# Side-chain changes in a minibinder against a plant α/β hydrolase

The site on this target, an alpha/beta hydrolase fold-3 domain-containing protein from Magnoliopsida, posed a problem of mixed chemistry. Prolines, leucines and aromatic rings lay among charged side chains and exposed loop backbone, so a binder had to cover nonpolar surface without leaving polar groups unpaired. All structures and outcomes described here were computed, and every shift in binding was a prediction rather than a measurement.

Target sequence: MEFSAPAVAADDEVEFEFPPLFRAYRSGRVERFSGTDKVPPSLDPATGVDSKDAIIDPSTGVFARLYRPPATADGKKLPILFYIHGGGFCIESCATPLYHRHLNALSSLTPLLAVSIDYRLAPEHRLPAAYDDSLTALRWVFSHADPWLAQHGDFSRVFVAGDSAGANIAHHVALRAAAEGLAIKGLALIHPFFWGSVPVGSEPTEPDFRAPHDRFWKYIFPETEGMDDHRRNPVADGAPSLADLKCEQVLVTVAEKDLLRDRGTLYYEKLNESGWNGEAELFVSQEVGHVFHLFHPETELGKAKINLLVDFFRK

Starting binder sequence: MTPSELADLIDGLPDDQRAALRFFLAVRYGGVDPGDLSDDADDISDDDKEDAYDALRRYVESAQRR

Predicted complex (target, then binder):
Amino acid sequence: MEFSAPAVAADDEVEFEFPPLFRAYRSGRVERFSGTDKVPPSLDPATGVDSKDAIIDPSTGVFARLYRPPATADGKKLPILFYIHGGGFCIESCATPLYHRHLNALSSLTPLLAVSIDYRLAPEHRLPAAYDDSLTALRWVFSHADPWLAQHGDFSRVFVAGDSAGANIAHHVALRAAAEGLAIKGLALIHPFFWGSVPVGSEPTEPDFRAPHDRFWKYIFPETEGMDDHRRNPVADGAPSLADLKCEQVLVTVAEKDLLRDRGTLYYEKLNESGWNGEAELFVSQEVGHVFHLFHPETELGKAKINLLVDFFRK
Amino acid sequence: MTPSELADLIDGLPDDQRAALRFFLAVRYGGVDPGDLSDDADDISDDDKEDAYDALRRYVESAQRR
């Protein structure tokens, strides 16, 4: 009798879950409950922005969606936005309706060329994969291989930005870019995900409230240095100095009704105290929650937030 | 599914899953208890209640299918 393992039972067993984002099974299957719908690249009728997908790394399947505004017809070189989406390292894509709409808007309004990276997600690809993929994609931008960027991009005005987990990645990519001599003009950290083992500001202190993210962090990053790993907590003792950033401009935005608010504020304060040789801004959106401008861009607060970003990318 | 039915199913989740939901809601909406989504809570807008409901419904419906 040839032997076969009963694969179906192992596939059904839950290994980990972090509601309401995902459920992971011992088989390696991951069930995601949001951030899964995809839209194709297109010529967007609302904005006139054209988009295309470009393979960054064929071996991993990492790609980016590029956005080209109608303003490229003027022959003028435009800033380049390298954008890193959020979703707790574990959901969303550059191709989801949420991010596709966001990048069409930013590309149109600034105007700018955008590169929205589709990094590999945890838990199928645990950290540091998302950081490594995002840096690989930034190197690809600076390679001038893409004809839209080569023809229309102003490589003296490359901005790196992201929201939530994407802002976390954007910070660490900007540090590594500085170390490699990849010159970025500015860094925008939009409601950044940063955390730490010691509560700050108004953060809840109860161990039961804090334990879920500690478990999640270890699950998505098994090789982590711990709960104050500098990728989680960039201002922890022993973290690389924020003064090592070489970009000229940093924008940190936070929302009043966001658990992560005080970590973003702390980052801004520590950056200014670090001796870093650039200019930082902090913007606080009142009476709104995490990444409200992505979900409700049409509101007065949403429009104001988008215009703030546009102004930053025009620098 | 009604908001009251959703709240009941959430109350039945294991403690660590409810704690993760509280963390998520605190990030997105500023410290909402999952049970408050079915109630007339004064400090949460109707739009935020709908957004939170949609985020949680998919998770709970998946658990029912298992």
């Amino acid at each position: 009798m040839e032997f076969s393992a009963p694969a179906v039972a192992a596939d059904d067993e839950v290994e980990f879950e972090f509601p309401p984002l995902f459920r992971a099974y011992r088989s390696g299957r991951v069930e995601r409950f949001s951030g899964t719908d995809k839209v194709p690249p297109s010529l967007d009728p609302a904005t006139g922005v054209d988009s295309k997908d470009a393979i960054i790394d064929p071996s991993t399947g990492v790609f980016a969606r590029l956005y080209r505004p109608p303003a490229t017809a003027d022959g003028k070189k435009l800033p380049i936005l390298f954008y890193i989406h959020g979703g707790g390292f574990c959901i969303e894509s550059c191709a989801t309706p949420l991010y596709h709409r966001h990048l069409n808007a930013l590309s149109s309004l600034t105007p700018l060329l955008a590169v929205s990276i589709d990094y590999r997600l945890a838990p199928e690809h645990r950290l540091p994969a998302a950081y490594d993929d995002s840096l690989t994609a930034l190197r690809w931008v600076f390679s001038h291989a893409d004809p839209w960027l080569a023809q229309h991009g102003d490589f003296s005005r490359v901005f790196v930005a992201g929201d939530s987990a994407g802002a976390n990645i954007a910070h660490h990519v900007a540090l590594r870019a500085a170390a490699e001599g990849l010159a970025i003009k500015g860094l925008a950290l939009i409601h950044p995900f940063f955390w730490g083992s010691v509560p700050v500001g108004s953060e809840p202190t109860e161990p039961d409230f804090r334990a879920p993210h500690d478990r999640f962090w270890k699950y998505i990053f098994p090789e982590t240095e711990g709960m104050d790993d500098h990728r989680r907590n960039p201002v922890a003792d022993g973290a690389p100095s924020l003064a090592d950033l070489k970009c000229e401009q940093v924008l940190v935005t936070v929302a009043e009704k966001d658990l992560l608010r005080d970590r973003g504020t702390l980052y801004y304060e520590k950056l200014n105290e670090s001796g870093w040789n650039g200019e930082a801004e902090l913007f606080v959106s009142q009476e709104v929650g995490h990444v409200f401008h992505l979900f409700h861009p049409e509101t007065e607060l949403g429009k104001a937030k988008i215009n703030l970003l546009v102004d930053f990318f025009r620098k | 599914m009604t908001p009251s039915e959703l709240a009941d199913l959430i109350d039945g989740l294991p403690d660590d899953q409810r704690a993760a939901l509280r963390f998520f809601l605190a990030v997105r909406y500023g410290g909402v208890d999952p049970g408050d989504l079915s109630d007339d809570a004064d400090d949460i807008s109707d739009d935020d209640k709908e957004d939170a409901y949609d985020a949680l419904r998919r998770y709970v419906e998946s658990a029912q299918r298992r």

The 66-residue binder faced the target mainly with its second and third helices. Each variant was made from, and compared with, the best design so far, called the baseline. All changes were in the binder.

## 1. Val27→Ala

Taken on its own, Val27→Ala appeared to disfavor predicted binding. From helix 2, the valine had packed against target Leu259, Leu260 and His290, whereas alanine reached only Leu259. Removing the branched side chain probably left this largely nonpolar recess underfilled. Valine was retained.

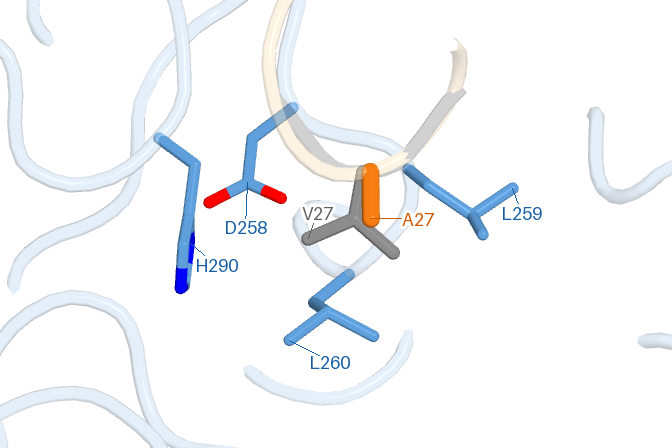
Val27→Ala near target Leu259, Leu260 and His290, with the old side chain gray, the new one orange and target residues blue. These views use one predicted model apiece and draw its polar contacts as dashes; only those that persist from model to model count as bonds in the text.

## 2. Gln17→Arg, Ala26→Tyr and Gly30→Asp

Given Gln17→Arg, Ala26→Tyr and Gly30→Asp, predicted binding dropped sharply, and the baseline stood. In helix 2, Arg17 replaced a hydrogen bond to target Glu17 with a salt bridge but left target Pro19. Tyr26 reached target Pro204 but lost the backbone hydrogen bond to target Leu259, and Asp30, in the following loop, lost the one to target Lys257. Binder Arg28 also separated from target His290. Disrupted backbone pairing may have outweighed the new contacts, although no single change could be blamed.

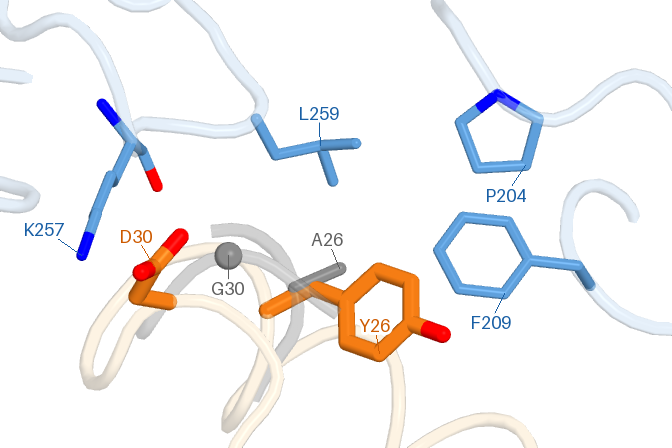
Ala26→Tyr and Gly30→Asp with target Pro204, Phe209, Lys257 and Leu259.

## 3. Ala55→Tyr

The Ala55→Tyr change helped binding in the prediction. Alanine at this helix 3 position had touched only target Pro20; tyrosine kept that contact and extended to target Ser34. Aromatic rings pack well against proline, and the larger side chain plausibly covered surface that a methyl group could not. This variant became the baseline.

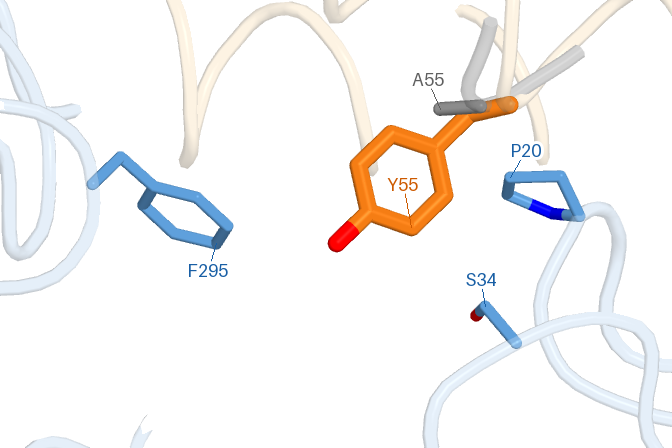
Ala55→Tyr with target Pro20, Ser34 and Phe295.

## 4. Ala19→Ser, Arg22→Glu and Val27→Gln

The variant carrying Ala19→Ser, Arg22→Glu and Val27→Gln was predicted to bind the target much worse and was set aside. Within helix 2, Ser19 still lay against target Pro212, but Glu22 only grazed target Phe209, on which the arginine had rested. Gln27 kept the valine's partners and added a hydrogen bond to target His290. Burying an amide beside leucines may have cost more than that bond returned, though its effect was not isolated.

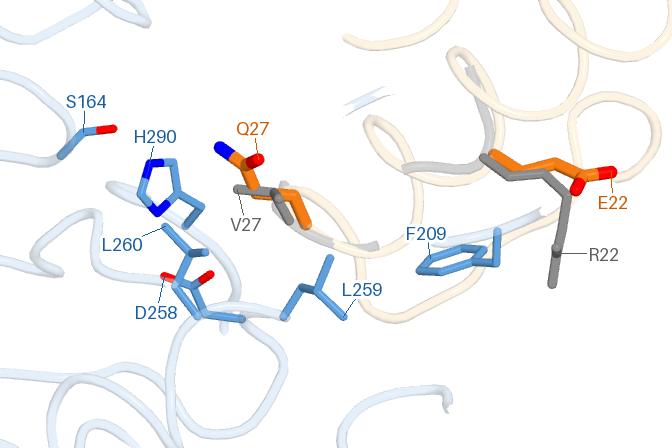
Val27→Gln and Arg22→Glu with target Phe209, Leu259, Leu260 and His290.

## 5. Leu21→Val, Phe23→Gln and Arg58→Tyr

Taken together, Leu21→Val, Phe23→Gln and Arg58→Tyr appeared to disfavor predicted binding strongly. The variant could not be placed reliably on the target and was discarded. In the baseline, Leu21 had covered target Pro19 and Pro20, Arg58 had leaned on target Phe33, and Phe23 had sat among target Trp195, Phe209, His213 and Leu259. Putting a polar amide into that aromatic cluster was a plausible, unproven cause.

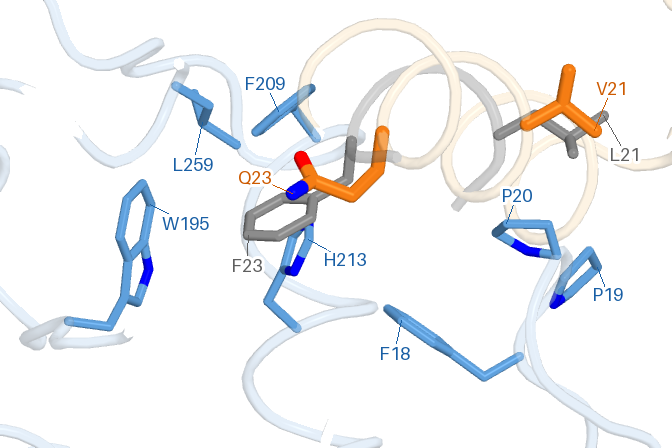
Phe23→Gln and Leu21→Val with target Pro19, Pro20, Trp195, Phe209, His213 and Leu259.

## 6. Gly31→Lys

With Gly31→Lys, modelled binding stayed about level. Neither residue at this loop position made a persistent contact with the target, so the added charge presumably remained in solvent. The baseline kept its glycine.

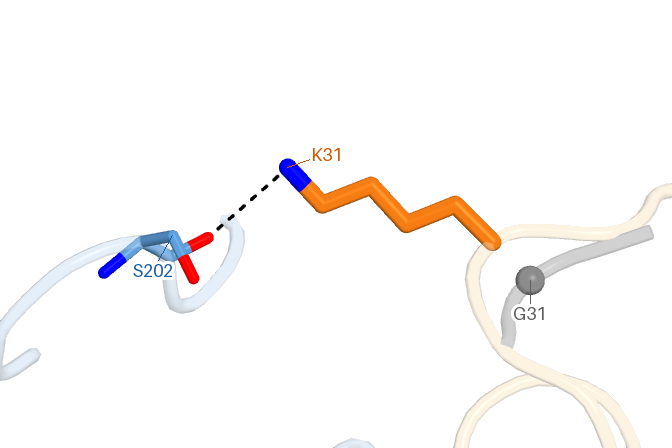
Gly31→Lys with target Ser202.

## 7. Ala63→Tyr

The Ala63→Tyr change helped predicted binding and was carried forward. Near the end of helix 3, both the old and the new side chain only brushed target Arg23. Although tyrosine can stack with arginine, the contacts did not explain this gain.

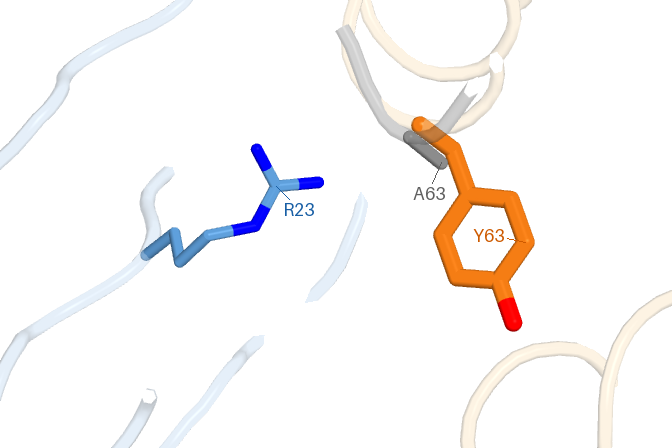
Ala63→Tyr with target Arg23.

## 8. Ala19→Met, Val27→Arg and Ser62→Lys

The variant combining Ala19→Met, Val27→Arg and Ser62→Lys was expected to bind far worse, gave no dependable complex and was not kept. Binder Ala19 had lain only loosely beside target Asp208 and Pro212. Arg27, however, brought a long, charged side chain to the valine's recess, and Lys62 removed a helix 3 hydroxyl that had hydrogen-bonded to target Arg23 and Glu31. Either could have disturbed a close fit.

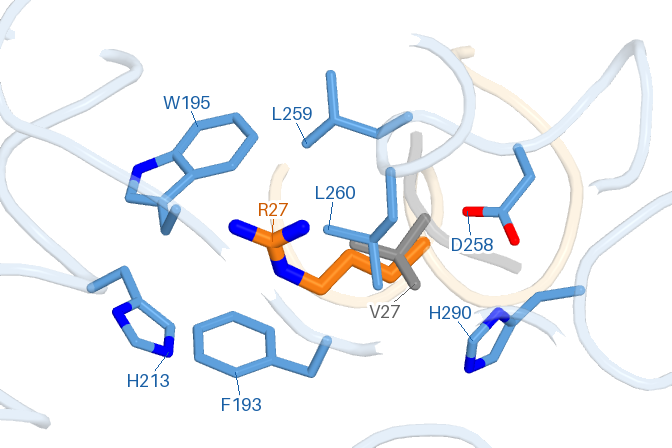
Val27→Arg, laid onto the earlier design's pose, with target Trp195, Leu259, Leu260 and His290.

## 9. Ala20→Glu, Leu56→Arg and Arg58→Lys

As a set, Ala20→Glu, Leu56→Arg and Arg58→Lys appeared to disfavor computed binding heavily. The binder's placement became uncertain, and the baseline was retained. Binder Ala20 had packed against target Phe18 and Pro19, and binder Leu56 against target Pro20, so both changes put charge on a nonpolar patch, probably at a desolvation cost. The third removed an arginine that had rested on target Phe33 and hydrogen-bonded to target Ser34.

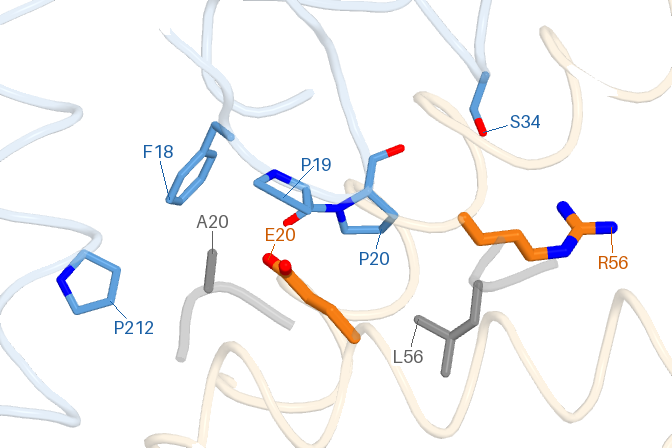
Ala20→Glu and Leu56→Arg, laid onto the earlier design's pose, with target Phe18, Pro19 and Pro20.

## 10. Gln17→Leu, Ala19→Asn and Asp39→Gln

Given Gln17→Leu, Ala19→Asn and Asp39→Gln, predicted binding rose, and all three entered the baseline. Leu17 gave up the hydrogen bond to target Glu17 but packed against both that residue and target Pro19. Asn19 settled against target Asp208, which alanine had scarcely reached, while loop position 39 remained clear of the target. Closer packing at the start of helix 2 was a reasonable explanation, but credit could not be divided among the changes.

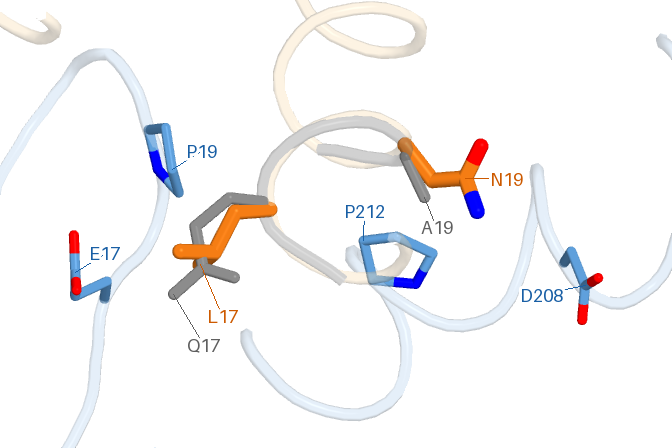
Gln17→Leu and Ala19→Asn with target Glu17, Pro19, Asp208 and Pro212.

## 11. Arg22→Tyr

The Arg22→Tyr change was roughly neutral for predicted binding and was not adopted. Arginine had formed a salt bridge with target Glu206 and packed on target Phe209; tyrosine made only glancing contact with the latter. These interactions evidently contributed little overall, perhaps because water competes effectively for exposed ion pairs.

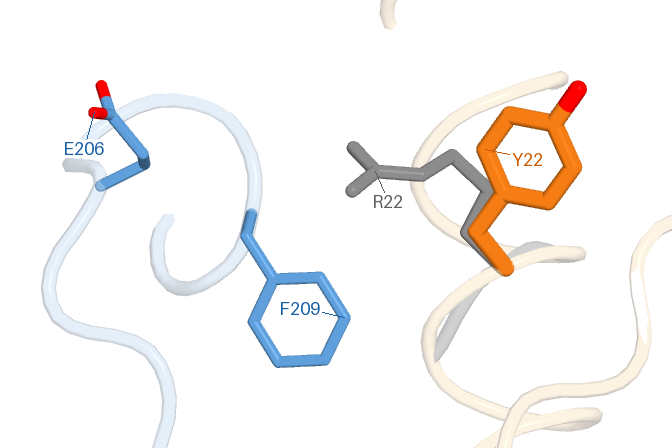
Arg22→Tyr with target Glu206 and Phe209.

## 12. Phe23→Ile, Val27→Phe and Arg28→Lys

The variant bearing Phe23→Ile, Val27→Phe and Arg28→Lys bound much worse in the prediction and was dropped. Ile23 kept target Phe209 and gained Pro212, but lost Trp195, His213 and Leu259. Phe27 stayed on the target's leucines but left His290, and Lys28 held target His290 without reaching Phe295. Because positions 23 and 27 remained hydrophobic, the result suggested that shape mattered along helix 2, although the changes were not separated.

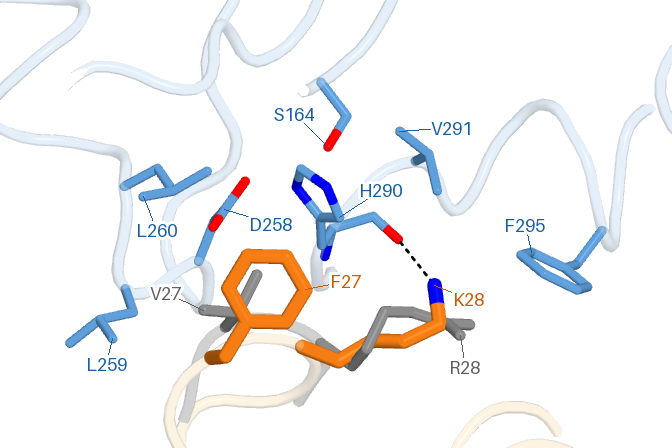
Val27→Phe and Arg28→Lys with target Leu259, Leu260, His290 and Phe295.

## 13. Tyr53→Gln

Taken on its own, Tyr53→Gln appeared approximately binding-neutral in the model. This helix 3 position had no lasting target contact with either side chain. Binder Asp47 lost its packing against target His296, without evident cost. Tyrosine was retained.

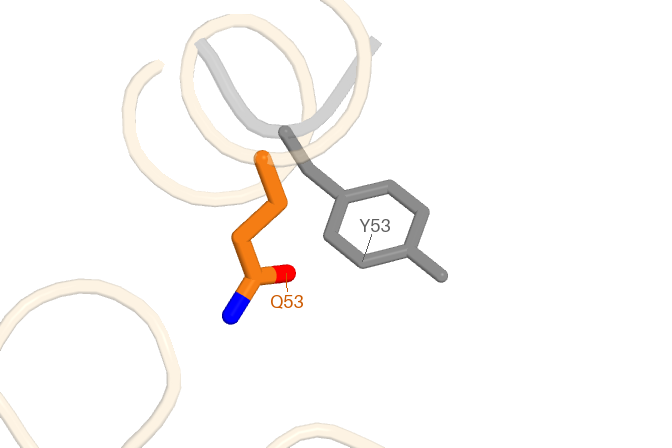
Tyr53→Gln, with no target residue close enough to be drawn.

## 14. Ala7→Ser

With Ala7→Ser, predicted binding held about steady. The position lay in helix 1, outside the interface, and the new hydroxyl found no partner on the target. The baseline was left as it was.

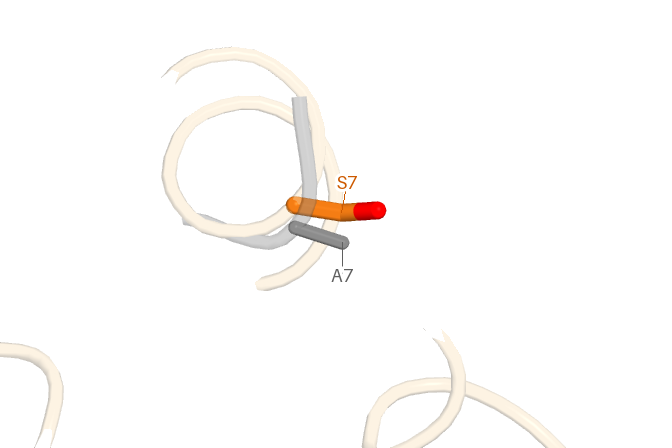
Ala7→Ser, with no target residue within drawing range.

## 15. Gly35→Ala, Ser38→Asp and Ala41→Ser

The combined Gly35→Ala, Ser38→Asp and Ala41→Ser changes helped predicted binding and formed the new baseline. None of these loop residues engaged the target steadily before or after, but contacts shifted in helix 2. Binder Asn19 gained target Pro212, and the backbone hydrogen bond to target His290 passed from binder Arg28 to Val27. Binder Phe24 lost target Leu21, and binder Ala26 lost target Phe209. The loop may have reseated the helix, but these exchanges did not clearly account for the gain.

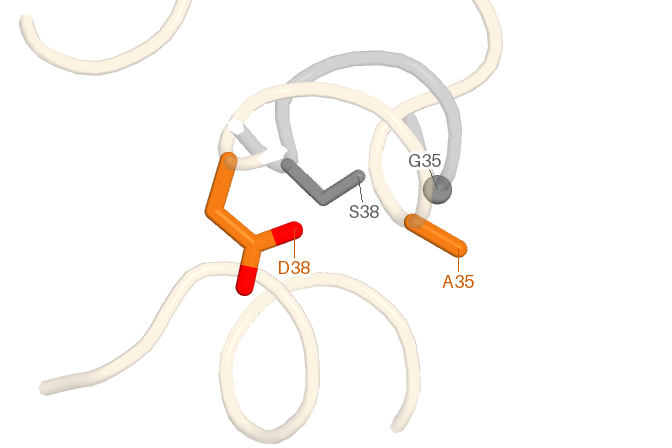
Gly35→Ala and Ser38→Asp, with no target residue near enough to be drawn.

## 16. Asp16→Gly

The Asp16→Gly variant was predicted to bind the target about as well as the baseline and was not carried forward. At the start of helix 2, both residues only skimmed target Pro212 and Arg215. The carboxylate had formed no salt bridge with that arginine, so there was probably little to lose.

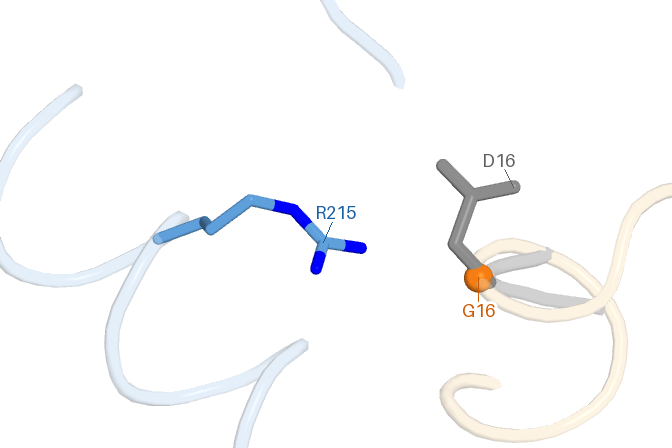
Asp16→Gly with target Arg215.

## 17. Tyr55→Leu, Arg58→Glu and Tyr59→His

Considered together, Tyr55→Leu, Arg58→Glu and Tyr59→His appeared to disfavor predicted binding, and the baseline stood. Leu55 kept target Pro20 but lost Ser34, and Glu58 gave up the arginine's faint contacts. His59 retained target Pro19 and Phe33 but lost Pro20 and the hydrogen bond to target Glu17. The smaller side chains probably left this face less well covered by helix 3, and a new hydrogen bond from binder Asp48 to target His296 did not compensate.

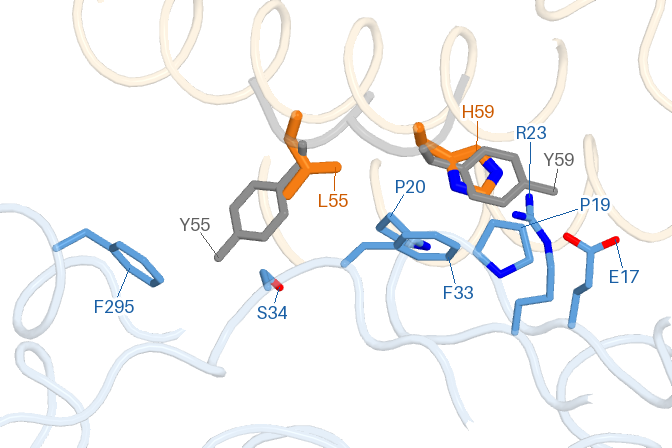
Tyr59→His and Tyr55→Leu with target Glu17, Pro19, Pro20, Phe33 and Ser34.

## The best design and the preferences of the site

Variant 15 was the best overall, with a confidently modelled interface and far better predicted binding than the start. It carried Gln17→Leu, Ala19→Asn, Gly35→Ala, Ser38→Asp, Asp39→Gln, Ala41→Ser, Ala55→Tyr and Ala63→Tyr.

Final binder sequence: MTPSELADLIDGLPDDLRNALRFFLAVRYGGVDPADLDQDSDDISDDDKEDAYDYLRRYVESYQRR

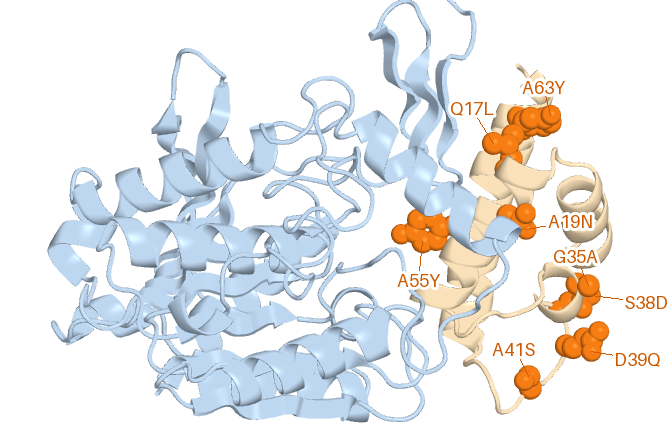
The final complex, with the target pale blue, the binder pale orange and side chains differing from the start as orange spheres.

On binder helix 2, the predictions favored closely fitted nonpolar side chains: an aromatic ring at 23 for the cluster around target Trp195 and Phe209, and a compact, branched valine at 27 for target Leu259, Leu260 and His290. They also favored keeping binder Ala26 and Gly30, whose backbones paired with target Leu259 and Lys257, and Arg28, which reached target His290 and Phe295.

Around target Pro19 and Pro20, the preferred designs offered leucine at binder positions 17 and 21, alanine at 20, and tyrosine at 55 and 59. Polar groups suited places with a defined partner: binder Tyr59 with target Glu17, binder Ser62 with target Arg23 and Glu31, and binder Asn19 with the backbone of target Asp208. Tyrosine at 63 was favored for unclear reasons, whereas binder positions 7, 16, 22, 31 and 53 tolerated the changes tried.

The predictions argued against shrinking Val27 and, less directly because the changes came in groups, against enlarging it, replacing Phe23, placing charge on the target's nonpolar patches or disturbing the backbone pairing at the end of helix 2.